The surface that this nanobody covers on ribosomal protein uL22, from a Planctomycetota bacterium, is built mostly of helix, with short loops at its edges. Exposed leucines lie across it, bordered by asparagines, a glutamine and a few charged side chains.

Target sequence: MEFRAIHRYAHISASKARPAADLIRGQDANSALLLLRGHPSRGAAFFRKVLESAIANAGQNEAVDVNTLRVADARVDGGPLVHGRQRFRSGTMGRAMPIRRRTAHLAVVLAEGGAPEPGKEKGK

Starting nanobody: QLQLVESGGGLVQAGGSLRLSCTASGSTYAMGWFRQGPGKEREFVAVINWNGDRTYYVDSVKGRFTISRDNAKNTLYLQMNSLKSEDTAVYYCAALSRDDLLYVYWGKGTRVTVSS

The predicted pose of the binder on its target:
Amino acid sequence: MEFRAIHRYAHISASKARPAADLIRGQDANSALLLLRGHPSRGAAFFRKVLESAIANAGQNEAVDVNTLRVADARVDGGPLVHGRQRFRSGTMGRAMPIRRRTAHLAVVLAEGGAPEPGKEKGK
Amino acid sequence: QLQLVESGGGLVQAGGSLRLSCTASGSTYAMGWFRQGPGKEREFVAVINWNGDRTYYVDSVKGRFTISRDNAKNTLYLQMNSLKSEDTAVYYCAALSRDDLLYVYWGKGTRVTVSS
Repeated sequence: MEFRAIHRYAHISASKARPAADLIRGQDANSALLLLRGHPSRGAAFFRKVLESAIANAGQNEAVDVNTLRVADARVDGGPLVHGRQRFRSGTMGRAMPIRRRTAHLAVVLAEGGAPEPGKEKGK
Repeated sequence: QLQLVESGGGLVQAGGSLRLSCTASGSTYAMGWFRQGPGKEREFVAVINWNGDRTYYVDSVKGRFTISRDNAKNTLYLQMNSLKSEDTAVYYCAALSRDDLLYVYWGKGTRVTVSS
């Protein structure tokens, strides 16, 4: 069973976000949280929020032990350029030059890390 | 509130070894070691999951450092071998509490200095 979260149009370039995705891919969810919270980069801050959302989504299912989840995928896709703040002088004929900002789509997929431990989640 | 107490830091010559310990006041999930060198941002060193069966290391320490934990003693260890001057840093213990997965607790740090 898989649980997902996505942050579309995040205001970070794909190249700045990818190191955080690479850091957590394949790790258990708890270890990934620790790594992201201990890392000061903007990419880690963005992925921490996405990971927390995916964990919260998994927590809606009472049959799922979120402590057994692992990061099955962490993905970064390039997003569209968006306009940044324009500079504009009142009363001039010139127009502000728009600054285009890079965006990215950040996704986390959590999967159960194999069978649940006997007697901990469901009782056997 | 979870408390973490590190020990084992000190001065050691290059090529030497040191073992860091961190005792937690309560149950934890993932635990890890981070370090901050002079004028640098804090960086990840090693992380171990709740039962110790998965570990992860930054590339610069792989093969030289070993993270382990003893859950009966609520204690985290870092065995550091073949130390280099670039390993000089304050080493911090970090842990996720079982009570609040969104909150990381940090120790005060223990200083490791590697002389040439």

Every structure and binding outcome described here is computed rather than measured. Residues are numbered sequentially along each chain, without an antibody numbering scheme. All substitutions are in the binder, and each trial is made on, and compared with, the best design so far.

Trial 1 makes A30D in CDR1, the first binding loop, where the alanine rests against target N30 and L34. Predicted binding is essentially unchanged, and the alanine stays. The aspartate hydrogen-bonds to the side chain and backbone of target S31, and binder N49 gains a hydrogen bond to target D28. However, the new carboxylate also lies close to D28 and no longer touches target L34, so repulsion and lost packing may cancel the added bonds.

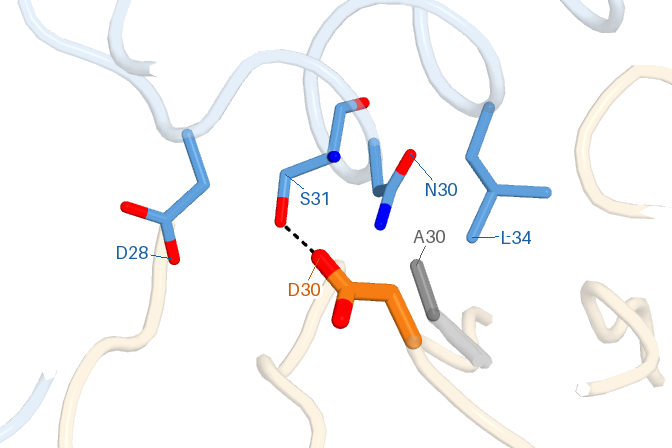
A30D beside target D28, N30, S31 and L34, with the old side chain in gray, the new one in orange and target residues in blue. Each close-up shows one of several predicted models, with close polar atoms joined by dashes; a bond that most other predictions lack is treated as absent in the text.

Trial 2 makes L96K near the start of CDR3, replacing a leucine that packs against target N30 and L34. Predicted affinity falls sharply, and the substitution is dropped. The variant cannot be placed reliably on the target, so its contacts are unknown. A likely cause is the cost of burying a charge against a hydrophobic surface.

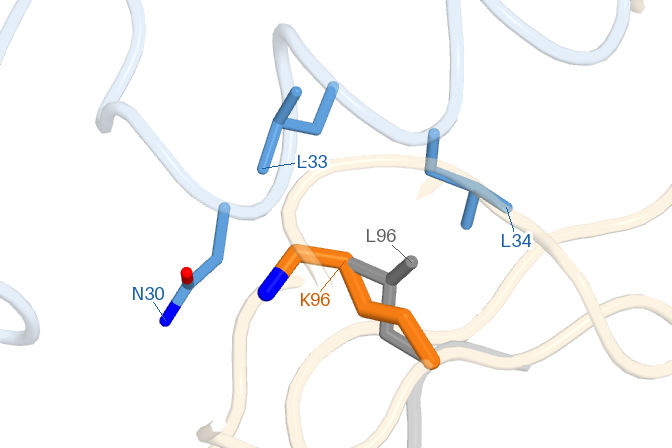
L96K overlaid on the earlier design's pose, with target N30, L33 and L34.

Trial 3 pairs Y29W in CDR1 with L102I in CDR3. The tyrosine lies against target N30 and N67, while the leucine makes a backbone hydrogen bond to target R37. The pair is predicted to be tolerated, without a gain, and is not kept. Tryptophan meets the same two asparagines, and isoleucine trades the hydrogen bond for packing against target L33 and E52. Both exchanges may be neutral, or they may offset each other.

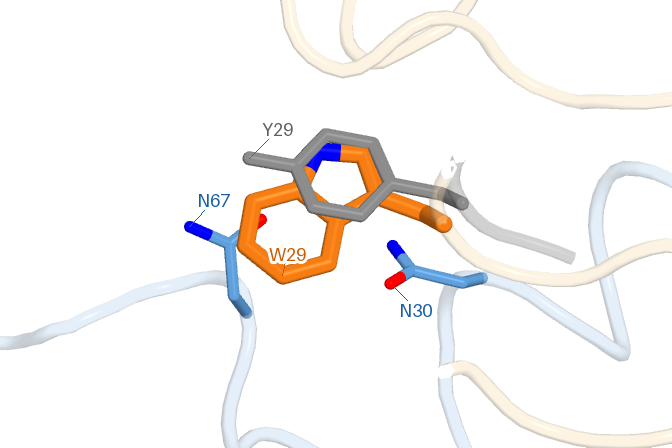
Y29W with target N30 and N67.

Trial 4 makes Y29N, removing the ring that lies against target N30 and N67. The variant ranks higher and becomes the best design so far. The new asparagine hydrogen-bonds to both target residues and still packs against N30. An amide can both donate and accept hydrogen bonds, which probably suits this polar pair better than the ring of tyrosine or tryptophan does.

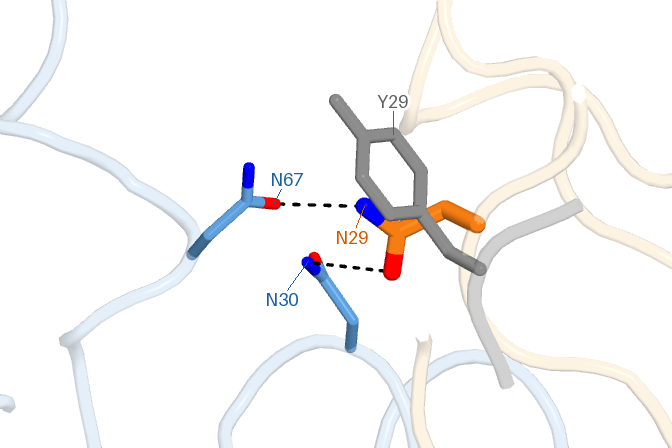
Y29N with target N30 and N67.

Trial 5 makes L101I in CDR3, where the leucine touches target N30. Predicted binding is improved, and the substitution is carried forward. The isoleucine packs against target L33 instead. Moving the branch closer to the backbone seems to give this hydrophobic side chain a hydrophobic partner.

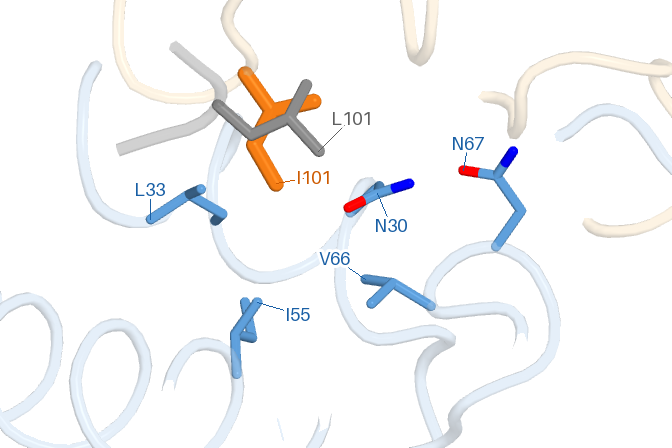
L101I among target N30, L33, I55, V66 and N67.

Trial 6 makes L96I, at the leucine resting on target N30 and L34. The variant ranks far lower, so leucine remains. Isoleucine touches target N30, L33 and L34, but the binder shifts. Binder R42 and L102 lose their hydrogen bonds to target G38 and R37, and binder Y56 leaves target Q27. Branching next to the backbone may fit poorly here, forcing a movement that costs contacts elsewhere.

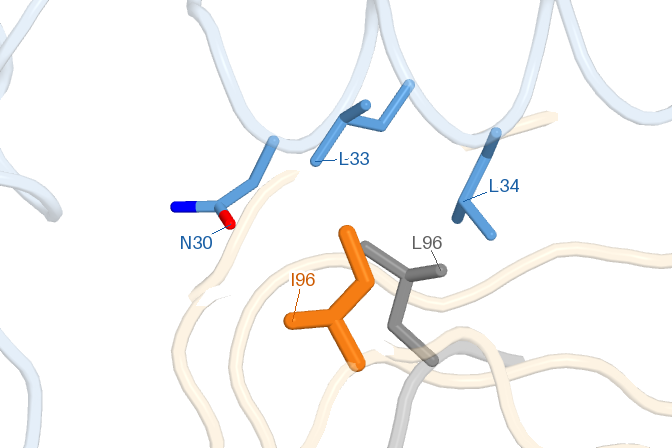
L96I with target N30, L33 and L34.

Trial 7 combines A94K and L96V at the base of CDR3. The alanine only grazes target L34, whereas the leucine sits against target N30 and L34. Together they are predicted to be highly damaging, and both are discarded. No dependable model of the complex emerges. A long charged side chain near the target's leucines and a shorter, branched one at 96 are both plausible causes, and the trial cannot separate them.

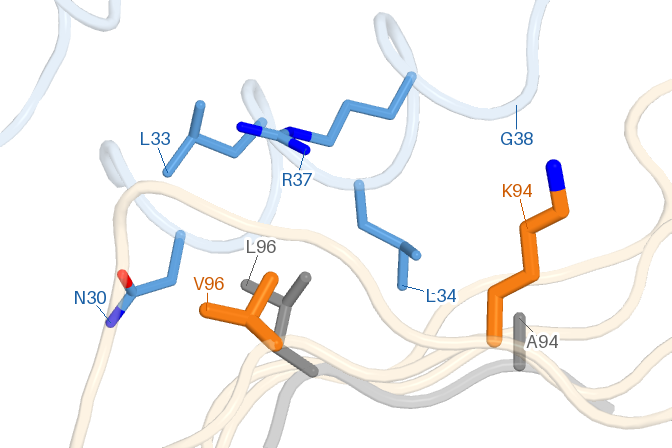
A94K and L96V with target N30, L33, L34, R37 and G38.

Trial 8 makes L102D. This leucine now packs against target E52 as well as making its backbone hydrogen bond to target R37. Predicted affinity holds about level, and leucine is retained. Aspartate keeps the backbone bond and adds a salt bridge to R37, which also gains a bond from the backbone of binder I101. The salt bridge may do little more than repay the lost packing and the cost of taking water away from two charges.

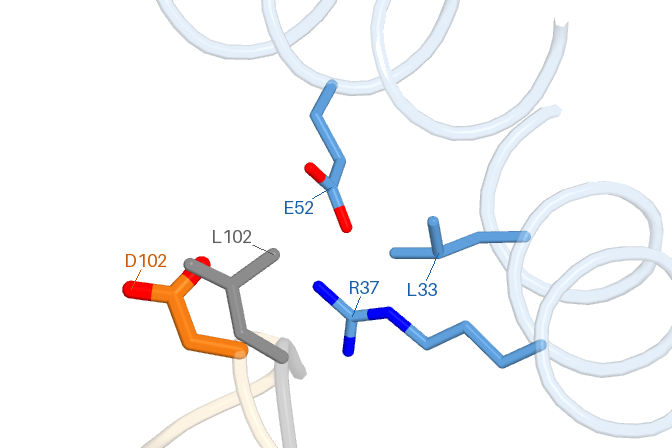
L102D with target L33, R37 and E52.

Trial 9 makes Y103R, at a CDR3 tyrosine in only marginal contact with target R37. The variant ranks about the same and is set aside. The new arginine finds no consistent partner on the target, suggesting that this side chain contributes little directly.

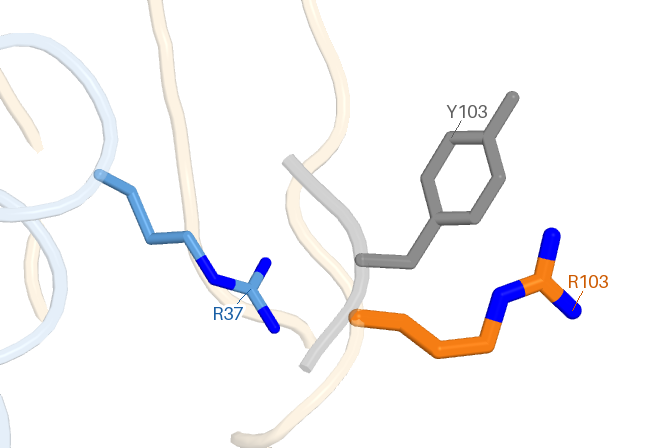
Y103R near target R37.

Trial 10 combines D53K in CDR2 with V104A in CDR3. The aspartate scarcely reaches target K120, and the valine packs against target L34 and R37. Predicted affinity rises, and both substitutions pass into the best design so far. The lysine has no stable target contact and the alanine just brushes R37, while binder F34 gains packing against target L35. A smaller residue at 104 may let the neighboring framework settle closer, although an effect of the charge reversal cannot be excluded.

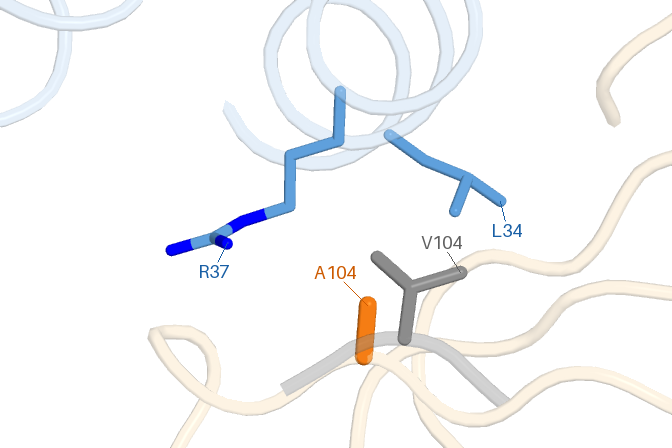
V104A with target L34 and R37.

Trial 11 makes K53Q and, just beyond CDR2, Y56T. The lysine has no regular partner, but the tyrosine packs against target Q27 and S31 and hydrogen-bonds to the backbone and side chain of target D28. The pair is expected to help and is kept. Glutamine also stays clear of the target, while threonine packs against Q27 and hydrogen-bonds to it. Binder F44 picks up target L23, as binder A30 and F34 lose target L34 and L35 respectively. The smaller residue at 56 may allow better seating, but the contacts alone do not explain the gain or assign it to one substitution.

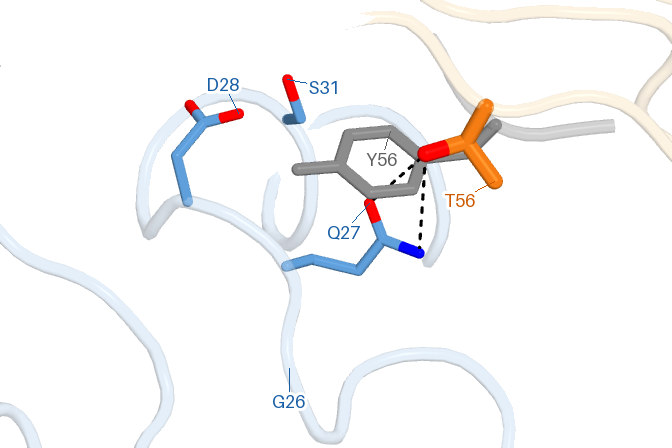
Y56T with target G26, Q27, D28 and S31.

Trial 12 combines G32I, in the strand after CDR1, with A104L. The glycine lies at the limit of contact with target L34, and the alanine now rests on target R37. Predicted binding is greatly reduced, and neither is adopted. The isoleucine reaches target L34 and L35, and the leucine reaches target L34 and R37, but binder F34, W50 and T56 lose their packing against target L34, N67 and Q27 respectively. Added bulk at one or both central positions probably props the surfaces apart.

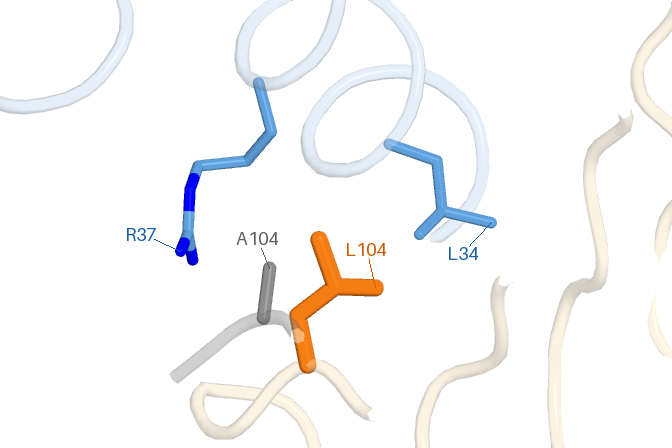
A104L with target L34 and R37.

Trial 13 makes W50Y in CDR2 and A95W at the base of CDR3. The tryptophan leans on target N67, and the alanine is only just within reach of target L34. This variant ranks lower and is dropped. Tyrosine hardly meets N67, and the new tryptophan at 95 makes no lasting target contact. The loss could reflect weaker packing at 50, crowding within the binder at 95, or both.

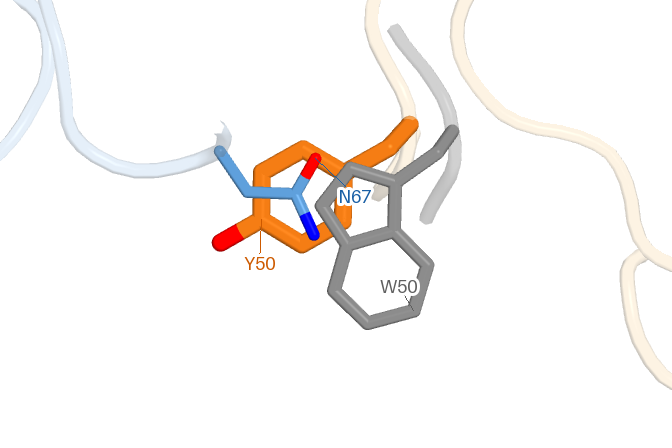
W50Y beside target N67.

Trial 14 pairs N49L in CDR2 with Y103W. The asparagine lightly touches target D28 and S31, as the tyrosine does target R37. The combination is expected to hurt severely and is not retained. With no trustworthy bound arrangement, there are no contacts to explain why. Leucine may suit the polar surroundings poorly, or either substitution may disturb its own loop.

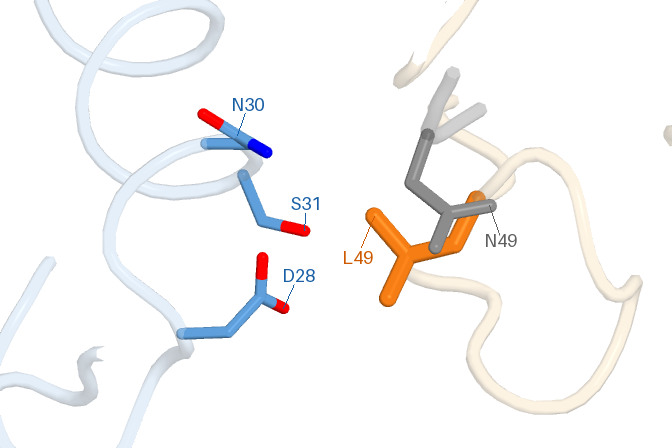
N49L with target D28, N30 and S31.

Trial 15 makes M31L and A94V, at the ends of CDR1 and CDR3, where both residues have only glancing contact with target L34. Predicted affinity falls steeply, and the original residues stay. The replacements still hardly touch L34, yet the binder moves. Binder N29 loses its hydrogen bond to target N30, and binder E41 and F44 leave target P40 and L23. These positions lie in or near the nanobody's core, so altered internal packing may reshape the binding face.

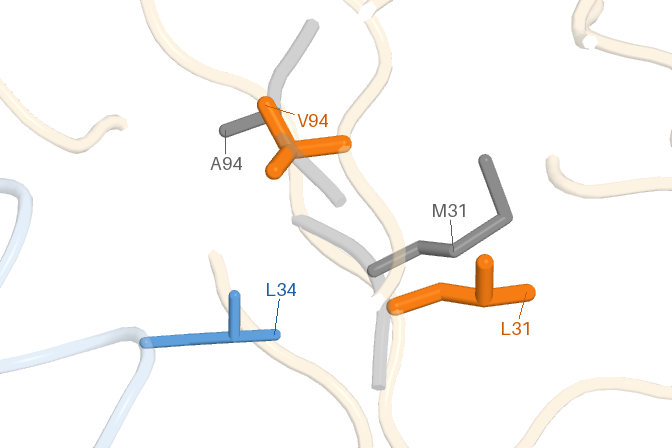
M31L and A94V near target L34.

Trial 16 tries L96I in the current background, where the leucine contacts target N30, L33 and L34. Predicted binding is reduced, and leucine is again retained. Isoleucine keeps only L34, and the binder shifts. Despite new contacts from binder F44 and V47, binder W50, T56 and W106 lose their packing against target N67, Q27 and G38. A loss in two backgrounds suggests that this site depends on leucine's shape as well as its hydrophobicity.

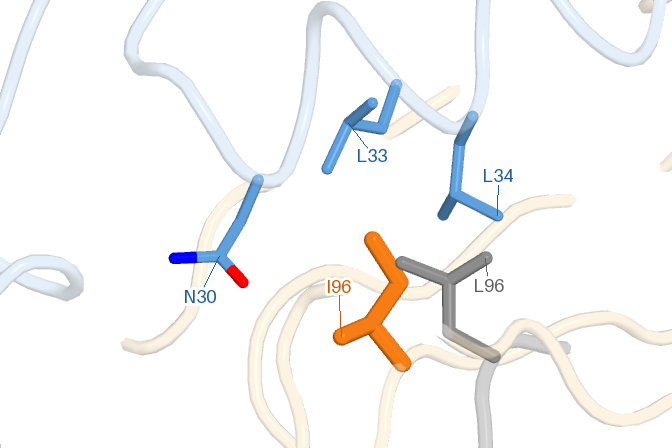
L96I beside target N30, L33 and L34.

Trial 17 combines R54P in CDR2 with Y103W. The arginine sits near the like charge of target R70, and the tyrosine skims target R37. The variant ranks far lower and is discarded. No reliable complex is predicted. Proline would remove the repulsion but may distort the loop. Y103W is also present in trial 14, however, and is never tested alone, so it could contribute to both losses.

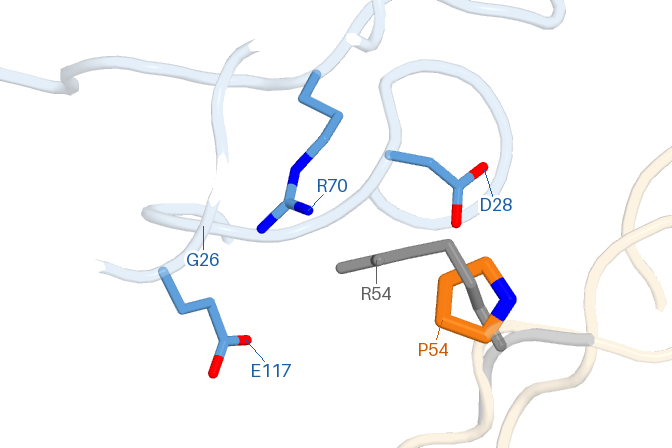
R54P overlaid on the earlier design's pose, with target G26, D28, R70 and E117.

The best design overall is the one from trial 11. It carries Y29N, D53Q, Y56T, L101I and V104A relative to the start, ranks far higher, and has a confidently predicted interface.

Final nanobody: QLQLVESGGGLVQAGGSLRLSCTASGSTNAMGWFRQGPGKEREFVAVINWNGQRTTYVDSVKGRFTISRDNAKNTLYLQMNSLKSEDTAVYYCAALSRDDILYAYWGKGTRVTVSS

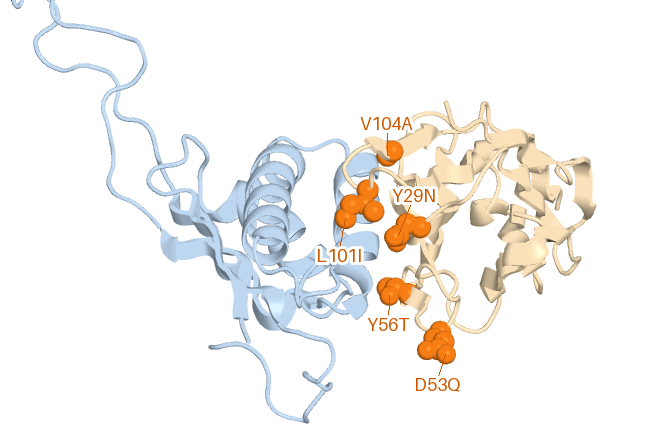
The whole final complex, with the target in pale blue, the binder in pale orange and the side chains that differ from the start as orange spheres.

The predictions favor a binder that covers the target's leucines with hydrophobic side chains of the appropriate shape. Leucine at binder 96 and isoleucine at 101 lie over target N30 and L33, with L96 also reaching target L34, and at each position the other isomer ranks lower. Binder F34, F44, V47 and W106, which are not varied, extend the cover across target L23, L34, L35 and G38. At the rim, the favored design uses small hydrogen-bonding residues: asparagine at 29 for target N30 and N67, and threonine at 56 for target Q27. It also keeps binder W50 against target N67, and meets target R37 with the backbone of 102 and a small alanine at 104. The preferences at 50, 56 and 104 rest on paired substitutions.

The predictions argue against charge or branching next to the backbone at binder 96. With less certainty about the individual culprit, they also disfavor added bulk at 32, 94, 95 and 104, leucine at 31 or 49, proline at 54 and tryptophan at 103. Extra polar contacts from aspartate at 30 or 102 bring no predicted gain, and new packing is not expected to pay when it displaces the contacts already in place.